# Fitting a minibinder to a helical surface of D-lactate dehydratase

A protein surface that mixes nonpolar side chains with charged ones poses a chemical problem: a binder must cover the nonpolar groups without stripping water from polar groups that it cannot pair. The site considered here, on D-lactate dehydratase from *Chytriomyces confervae*, set leucines, alanines and prolines beside lysines and a glutamate.

Target sequence: MKSILFILTNHADLGTTGKKTGFWISEVAHPYNFLKDKYKLVFASPLGGPSPVDPGSLEAHADDAEVKTFLADPVAQKLVATTVVLNTLDPKDFDAVLYPGGHGPMYDLAVDAFSLGFAARMYEQNKIVAALCHGPAGIADVKLSDGSFLVSGKNVTGFANTEEDAVQLSAFMPFLLEDKLKQNGGVYTKKGDWASYVVVDGRLVTGQNPASGHELAKKLHEMLG

Starting minibinder, 63 residues: REEQIRELREMLEELADEGYEFQEAWVDVIEYFEEKYPDEFDVVELYKDYEYYYEEYKRRAAQ

Co-folded model of the target and the binder:
């Protein structure tokens, strides 16, 4: 059975807003529920242990049956509560890595040297590297062994500047994700705000926003199955 | 509802006193509620209540 690694944030403070963040609940719940019966799923984070949920995502998805299933699934909740310490894992043991979004990744995964190196090794071992929403923050600064950015010359997407403006958080981000992807040479495209949009460039798979979770999970299965 | 909230508070306080962290205790809470109250609660609302009362308890215990 093939294995997929979810790399989750440990970061809970939404910049200087005084509000909390973490991973966006649907972006883990949607892929998890679809993939859990098809693949071995491992949840890891830089520090290990609990990965915080963005409270706003609970409100935004209060009526989402898959989010409710995820919250009520004791196996899933144990995975979130007891994530594996990322630096104990080896890329050779996984067939794909997925970086779910939420604003947490912008603060820790974007600059975590081990996580960045992990994604580079995954890609160089011909494994799938996937991310959606703000998850591409965890891969935007990834450098390959030749010194080039992973995203350079690749078709990519991620949480758009217009979407960050719509949620009124642009001023509180350490950087704008769309801009960083472009600055590092990515060929950035997007659809309208909140539309499902997934871009595949070989083994690099990116989704624009929370609505892209189902499409991205199905693409992973198509590529792995 | 009032009975569910009372049980929720009792469970989380006991688990927190035993050293369980927020998300670890939730695993036990959700297992209990799914068994005892199948289809009788909204899990998102329960999670929000759990978060509120967990923070309230931690604040009191730190005083």

The binder met this surface mainly with its second and third helices. Each round mutated the best design so far, called the current lead. All structures and binding changes described here were computed predictions, not experimental observations.

## Round 1: V43A

On this prediction, V43A would make binding stronger. In the binder's third helix, Ala43 touched the same target residues as valine had: Lys68, Leu71 and Ala72. Binder residues Ile30, Asp42 and Val44 gained packing against target Pro74, Lys68 and Leu71, respectively, suggesting that the smaller side chain let the helices settle closer. The mutation was kept.

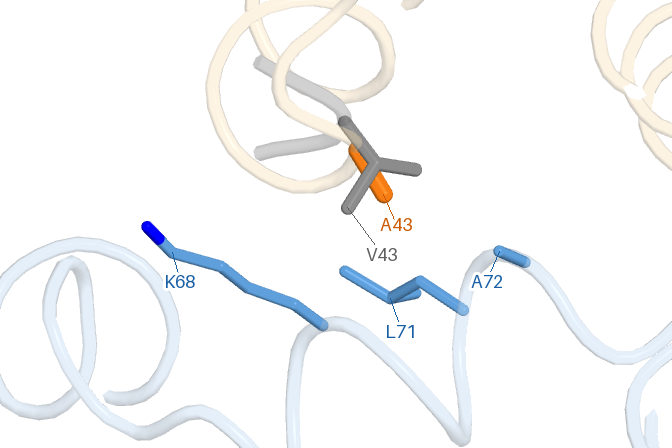
V43A, with the old side chain in gray, the new one in orange, and target Lys68, Leu71 and Ala72 in blue. These views use one predicted model apiece and draw its polar contacts as dashes; the description keeps to bonds found in a majority of the models.

## Round 2: K48Q

Given K48Q, the model expected improved binding. Lys48, in the binder's third helix, had formed a salt bridge with target Glu59, whereas glutamine only grazed target Leu58 and Glu59. Elsewhere, binder Glu21 gained contact with target Pro50. Exposed salt bridges often barely repay the cost of ordering and desolvating their side chains, which may explain why this one was dispensable. K48Q joined V43A in the current lead.

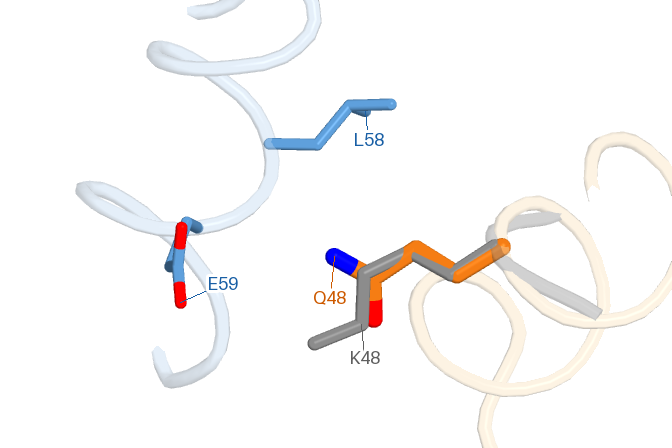
K48Q beside target Leu58 and Glu59.

## Round 3: D42E and Q48V

This variant's affinity was estimated to be far lower than that of the current lead. The binder's loop residue Asp42 had packed against target Lys68 and paired with its charge, while binder Gln48 had made only glancing contact. The variant could not be placed reliably on the target, so no new contacts could explain the loss. Neither mutation was kept.

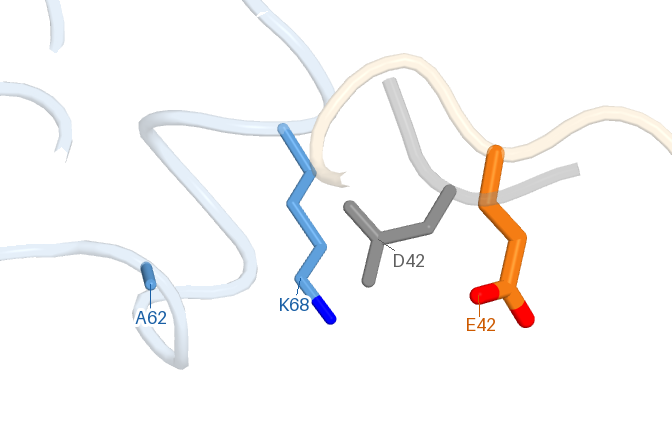
D42E near target Ala62 and Lys68, with the variant laid onto the earlier design's pose.

## Round 4: E21I and E24W

Together, E21I and E24W were predicted to make binding much weaker. Binder Ile21, in a loop, still touched target Pro50. In the second helix, Trp24 replaced a marginal contact with packing and a backbone hydrogen bond to target Ala81. However, binder Gln23 lost its hydrogen bond to the backbone of target Ser51, so the new contacts may have displaced a more valuable one. The pair was discarded.

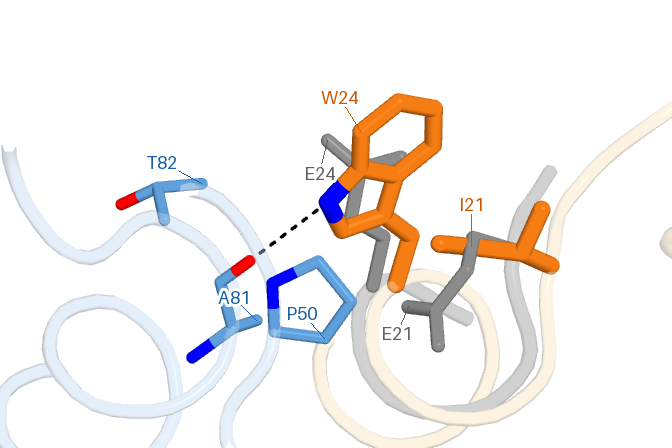
E24W and E21I with target Pro50, Ala81 and Thr82.

## Round 5: Y47H

With Y47H, the model expected greatly diminished binding. Both rings rested against target Leu58 and Leu71 from the binder's third helix, so the contact partners alone did not explain the result. Histidine, being smaller and more polar, probably covered these leucines less well. Tyrosine stayed.

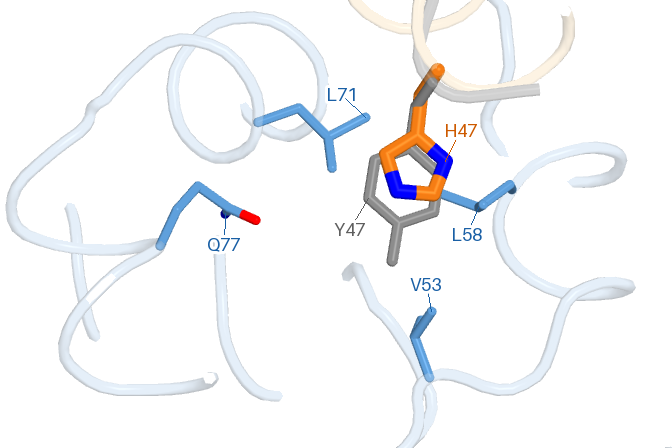
Y47H among target Val53, Leu58, Leu71 and Gln77.

## Round 6: E21L and E31L

The double leucine variant's estimated affinity fell below that of the current lead. Binder Leu21 and Leu31 preserved the contacts with target Pro50 and Pro74, respectively. Some packing appeared elsewhere, including binder Phe41 against target Ala72, but binder Glu34 lost touch with that alanine, and Asp42 lost both its packing and its salt bridge with target Lys68. Those losses plausibly outweighed the gains, and the lead was unchanged.

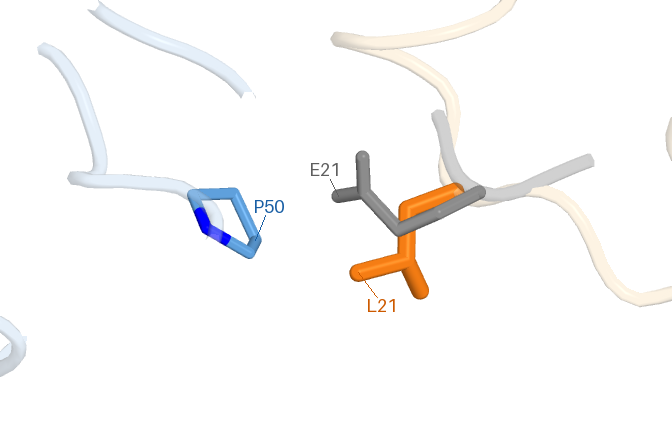
E21L beside target Pro50.

## Round 7: E31M and D42Q

According to the prediction, E31M with D42Q would weaken binding sharply. Binder Glu31 had lain against target Pro74, and Asp42 against target Lys68, but the variant yielded no dependable bound structure. Neutral glutamine cannot form a salt bridge, a likely liability, although its effect could not be separated from that of methionine. Both were dropped.

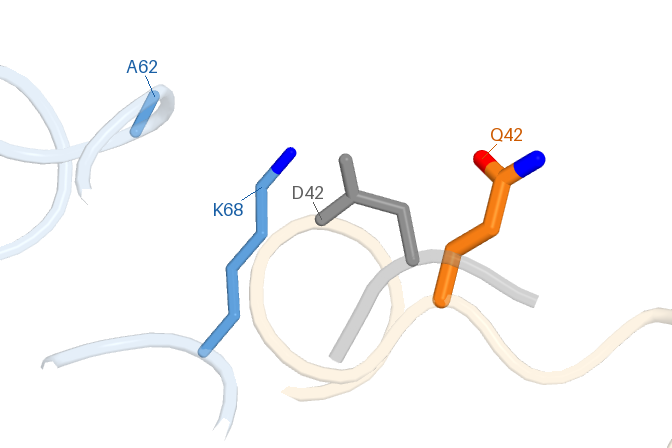
D42Q near target Ala62 and Lys68.

## Round 8: D42E

Given D42E alone, the model expected much poorer binding. Binder Glu42 retained the salt bridge with target Lys68 but no longer packed against it, and binder Glu34 lost contact with target Ala72. Charge was apparently insufficient: one extra methylene group seemed to spoil the loop's close fit. This mutation could also account for much of the loss in round 3. Aspartate remained.

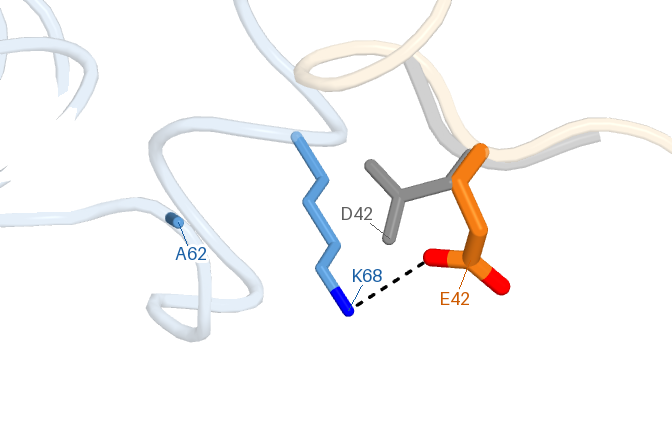
D42E with target Ala62 and Lys68.

## Round 9: E24N and E31L

Affinity with E24N and E31L was estimated to be far below the current lead's. Like the glutamates before them, binder Asn24 skimmed target Ala81 and Thr82, and Leu31 lay against target Pro74. Binder Tyr47 even gained contact with target Val53. The contacts did not explain the decline, and the variant was set aside.

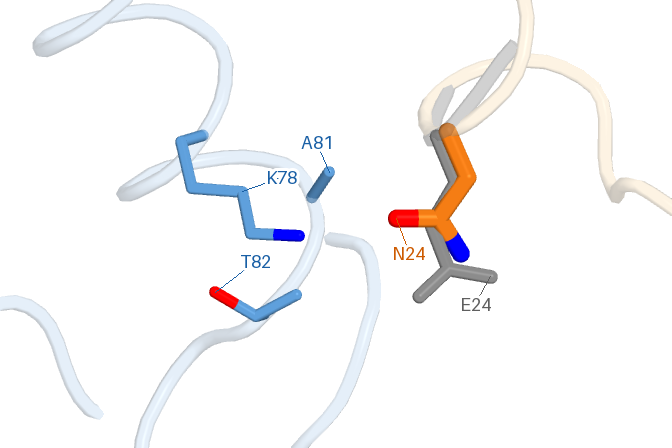
E24N near target Lys78, Ala81 and Thr82.

## Round 10: W26I

On this prediction, W26I would make binding far weaker. From the binder's second helix, Trp26 had hydrogen-bonded to the backbone of target Leu71 and packed against target Gln77. With isoleucine, the model found no convincing binding arrangement. Isoleucine lacks both the broad face and the NH donor of the indole ring, and either loss could have mattered. Tryptophan was retained.

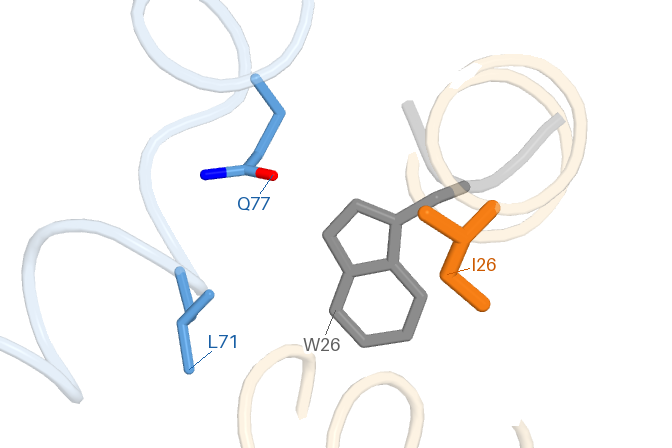
W26I beside target Leu71 and Gln77.

## Round 11: V29I and E34V

For V29I with E34V, the model expected improved binding. Both lay in the binder's second helix, where position 29 made no consistent target contact before or after. Val34 touched target Ala72 as glutamate had, and binder Ala43 renewed its contact with target Leu71. Valine may have suited the alanine's methyl group better, while isoleucine may have steadied the binder itself, but neither was tested alone. Both entered the current lead.

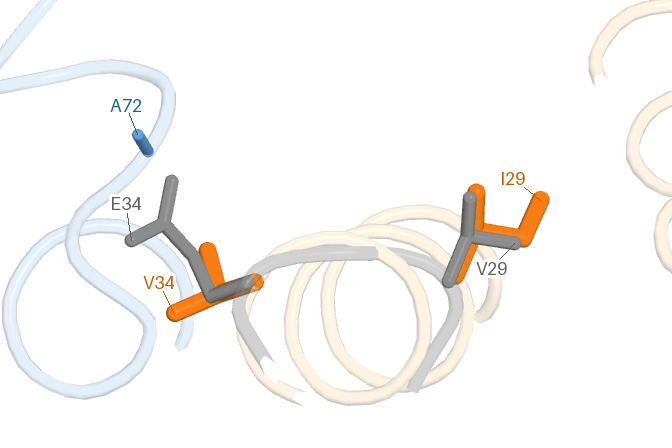
E34V and V29I, shown with target Ala72.

## Round 12: Q23M and Y50Q

This variant's computed affinity was much lower than the current lead's. Binder Gln23 had packed against target Pro50 and Ala81 and hydrogen-bonded to the backbone of target Ser51, whereas binder Tyr50 had no persistent target contact. The variant's placement was uncertain. Losing the Gln23 amide was a plausible cause, although replacing the tyrosine might also have disturbed the binder's fold. Neither change was carried forward.

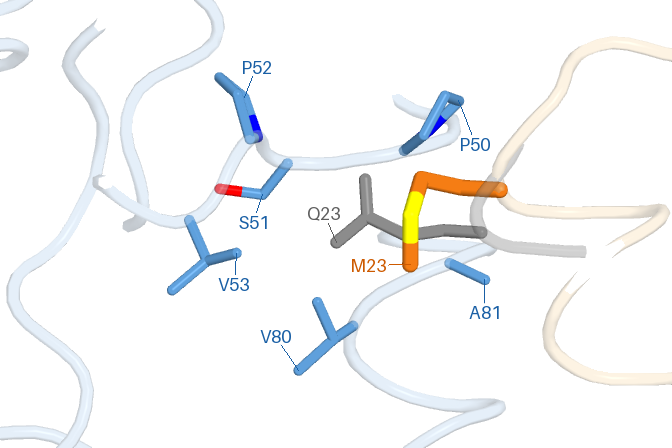
Q23M with target Pro50, Ser51, Pro52, Val53, Val80 and Ala81.

## Round 13: V44A and E51N

V44A with E51N was predicted to weaken binding. Binder Val44 had contacted target Leu58, Ala62, Lys68 and Leu71, while binder Glu51 only brushed target Pro55 and Leu58. The variant docked differently, with Ala44 against target Ala72 and Gln77, and Asn51 near target Pro50. Trimming the valine may have removed an anchor for the original orientation. The lead stood.

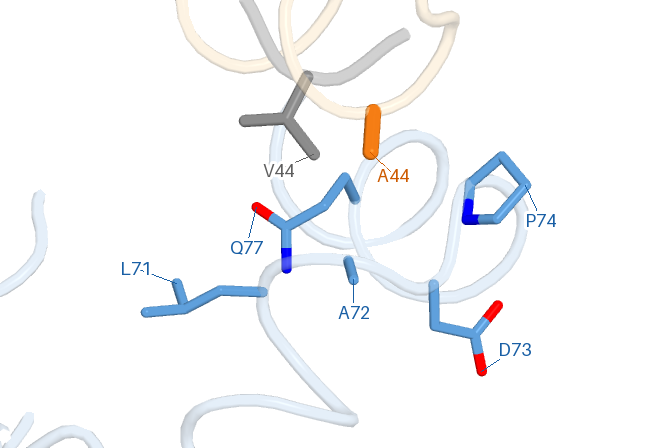
V44A near target Leu71, Ala72, Pro74 and Gln77, with the old binder laid onto the new pose.

## Round 14: V27W and A43V

Given V27W and A43V, the model expected severely diminished binding. Binder Trp27 still met target Gln77 and Lys78, and Val43 kept alanine's partners. Yet binder Asp42, Val44 and Gln48 lost packing against target Lys68, Leu71 and Leu58, respectively. This partly reversed round 1, suggesting that added bulk held the surfaces apart, though each mutation's share was unknown. Both were rejected.

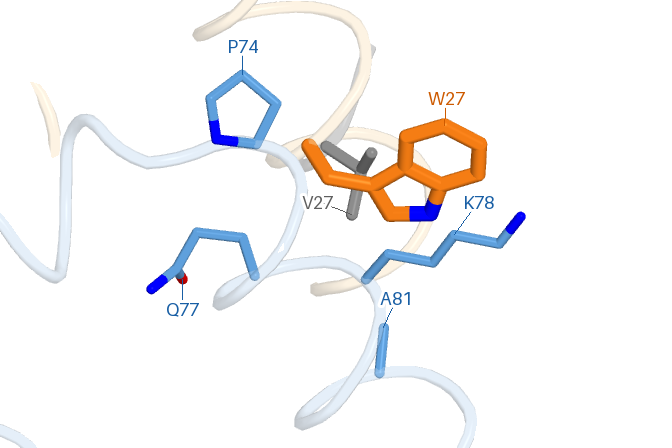
V27W among target Pro74, Gln77, Lys78 and Ala81.

## Round 15: E31R and E51K

With these two charge reversals, affinity was estimated to be far lower than that of the current lead. Binder position 31 switched from target Pro74 to Pro50, and Lys51 found no stable partner. Binder Glu21 lost target Pro50, while Val44 and Gln48 lost target Leu58. Added positive charge may have been unfavorable near the site's lysines. The mutations were not adopted.

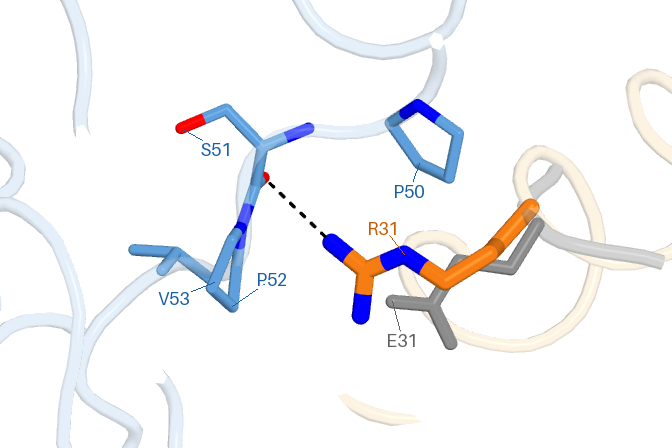
E31R near target Pro50, Ser51, Pro52 and Val53, with the old binder laid onto the new pose.

## The design with V29I, E34V, V43A and K48Q

The best design emerged in round 11 and was predicted, with a confidently modelled interface, to bind far better than the starting minibinder.

Final sequence: REEQIRELREMLEELADEGYEFQEAWVDIIEYFVEKYPDEFDAVELYQDYEYYYEEYKRRAAQ

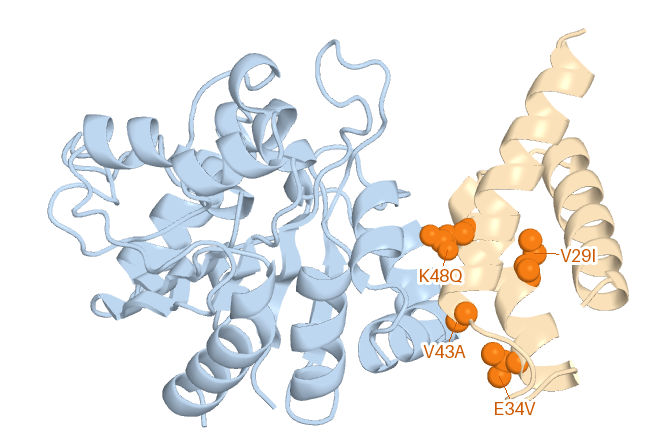
The whole final complex, with the target in pale blue, the binder in pale orange, and side chains that differ from the start as orange spheres.

## What this target wants from a binder

The predictions favored close nonpolar packing over target Leu58, Leu71 and Ala72. On the binder, that meant a small alanine at 43, valine at 44 and tyrosine at 47, supported by Val27, Ile30 and Val34 (introduced with Ile29) along the second helix. Neutral glutamine was preferred to lysine at 48.

Three polar interactions appeared to position this packing: binder Trp26 with the backbone of target Leu71, binder Gln23 with the backbone of target Ser51, and the short, acidic binder Asp42 with target Lys68.

The predictions argued against extra bulk at binder position 43, a longer acid at 42, histidine at 47 and isoleucine at 26. Every variant that replaced binder Glu21, Glu24, Glu31 or Glu51 also had weaker predicted binding, although these changes came only in pairs. New contacts were no guarantee of improvement, particularly when an established hydrogen bond or salt bridge was lost.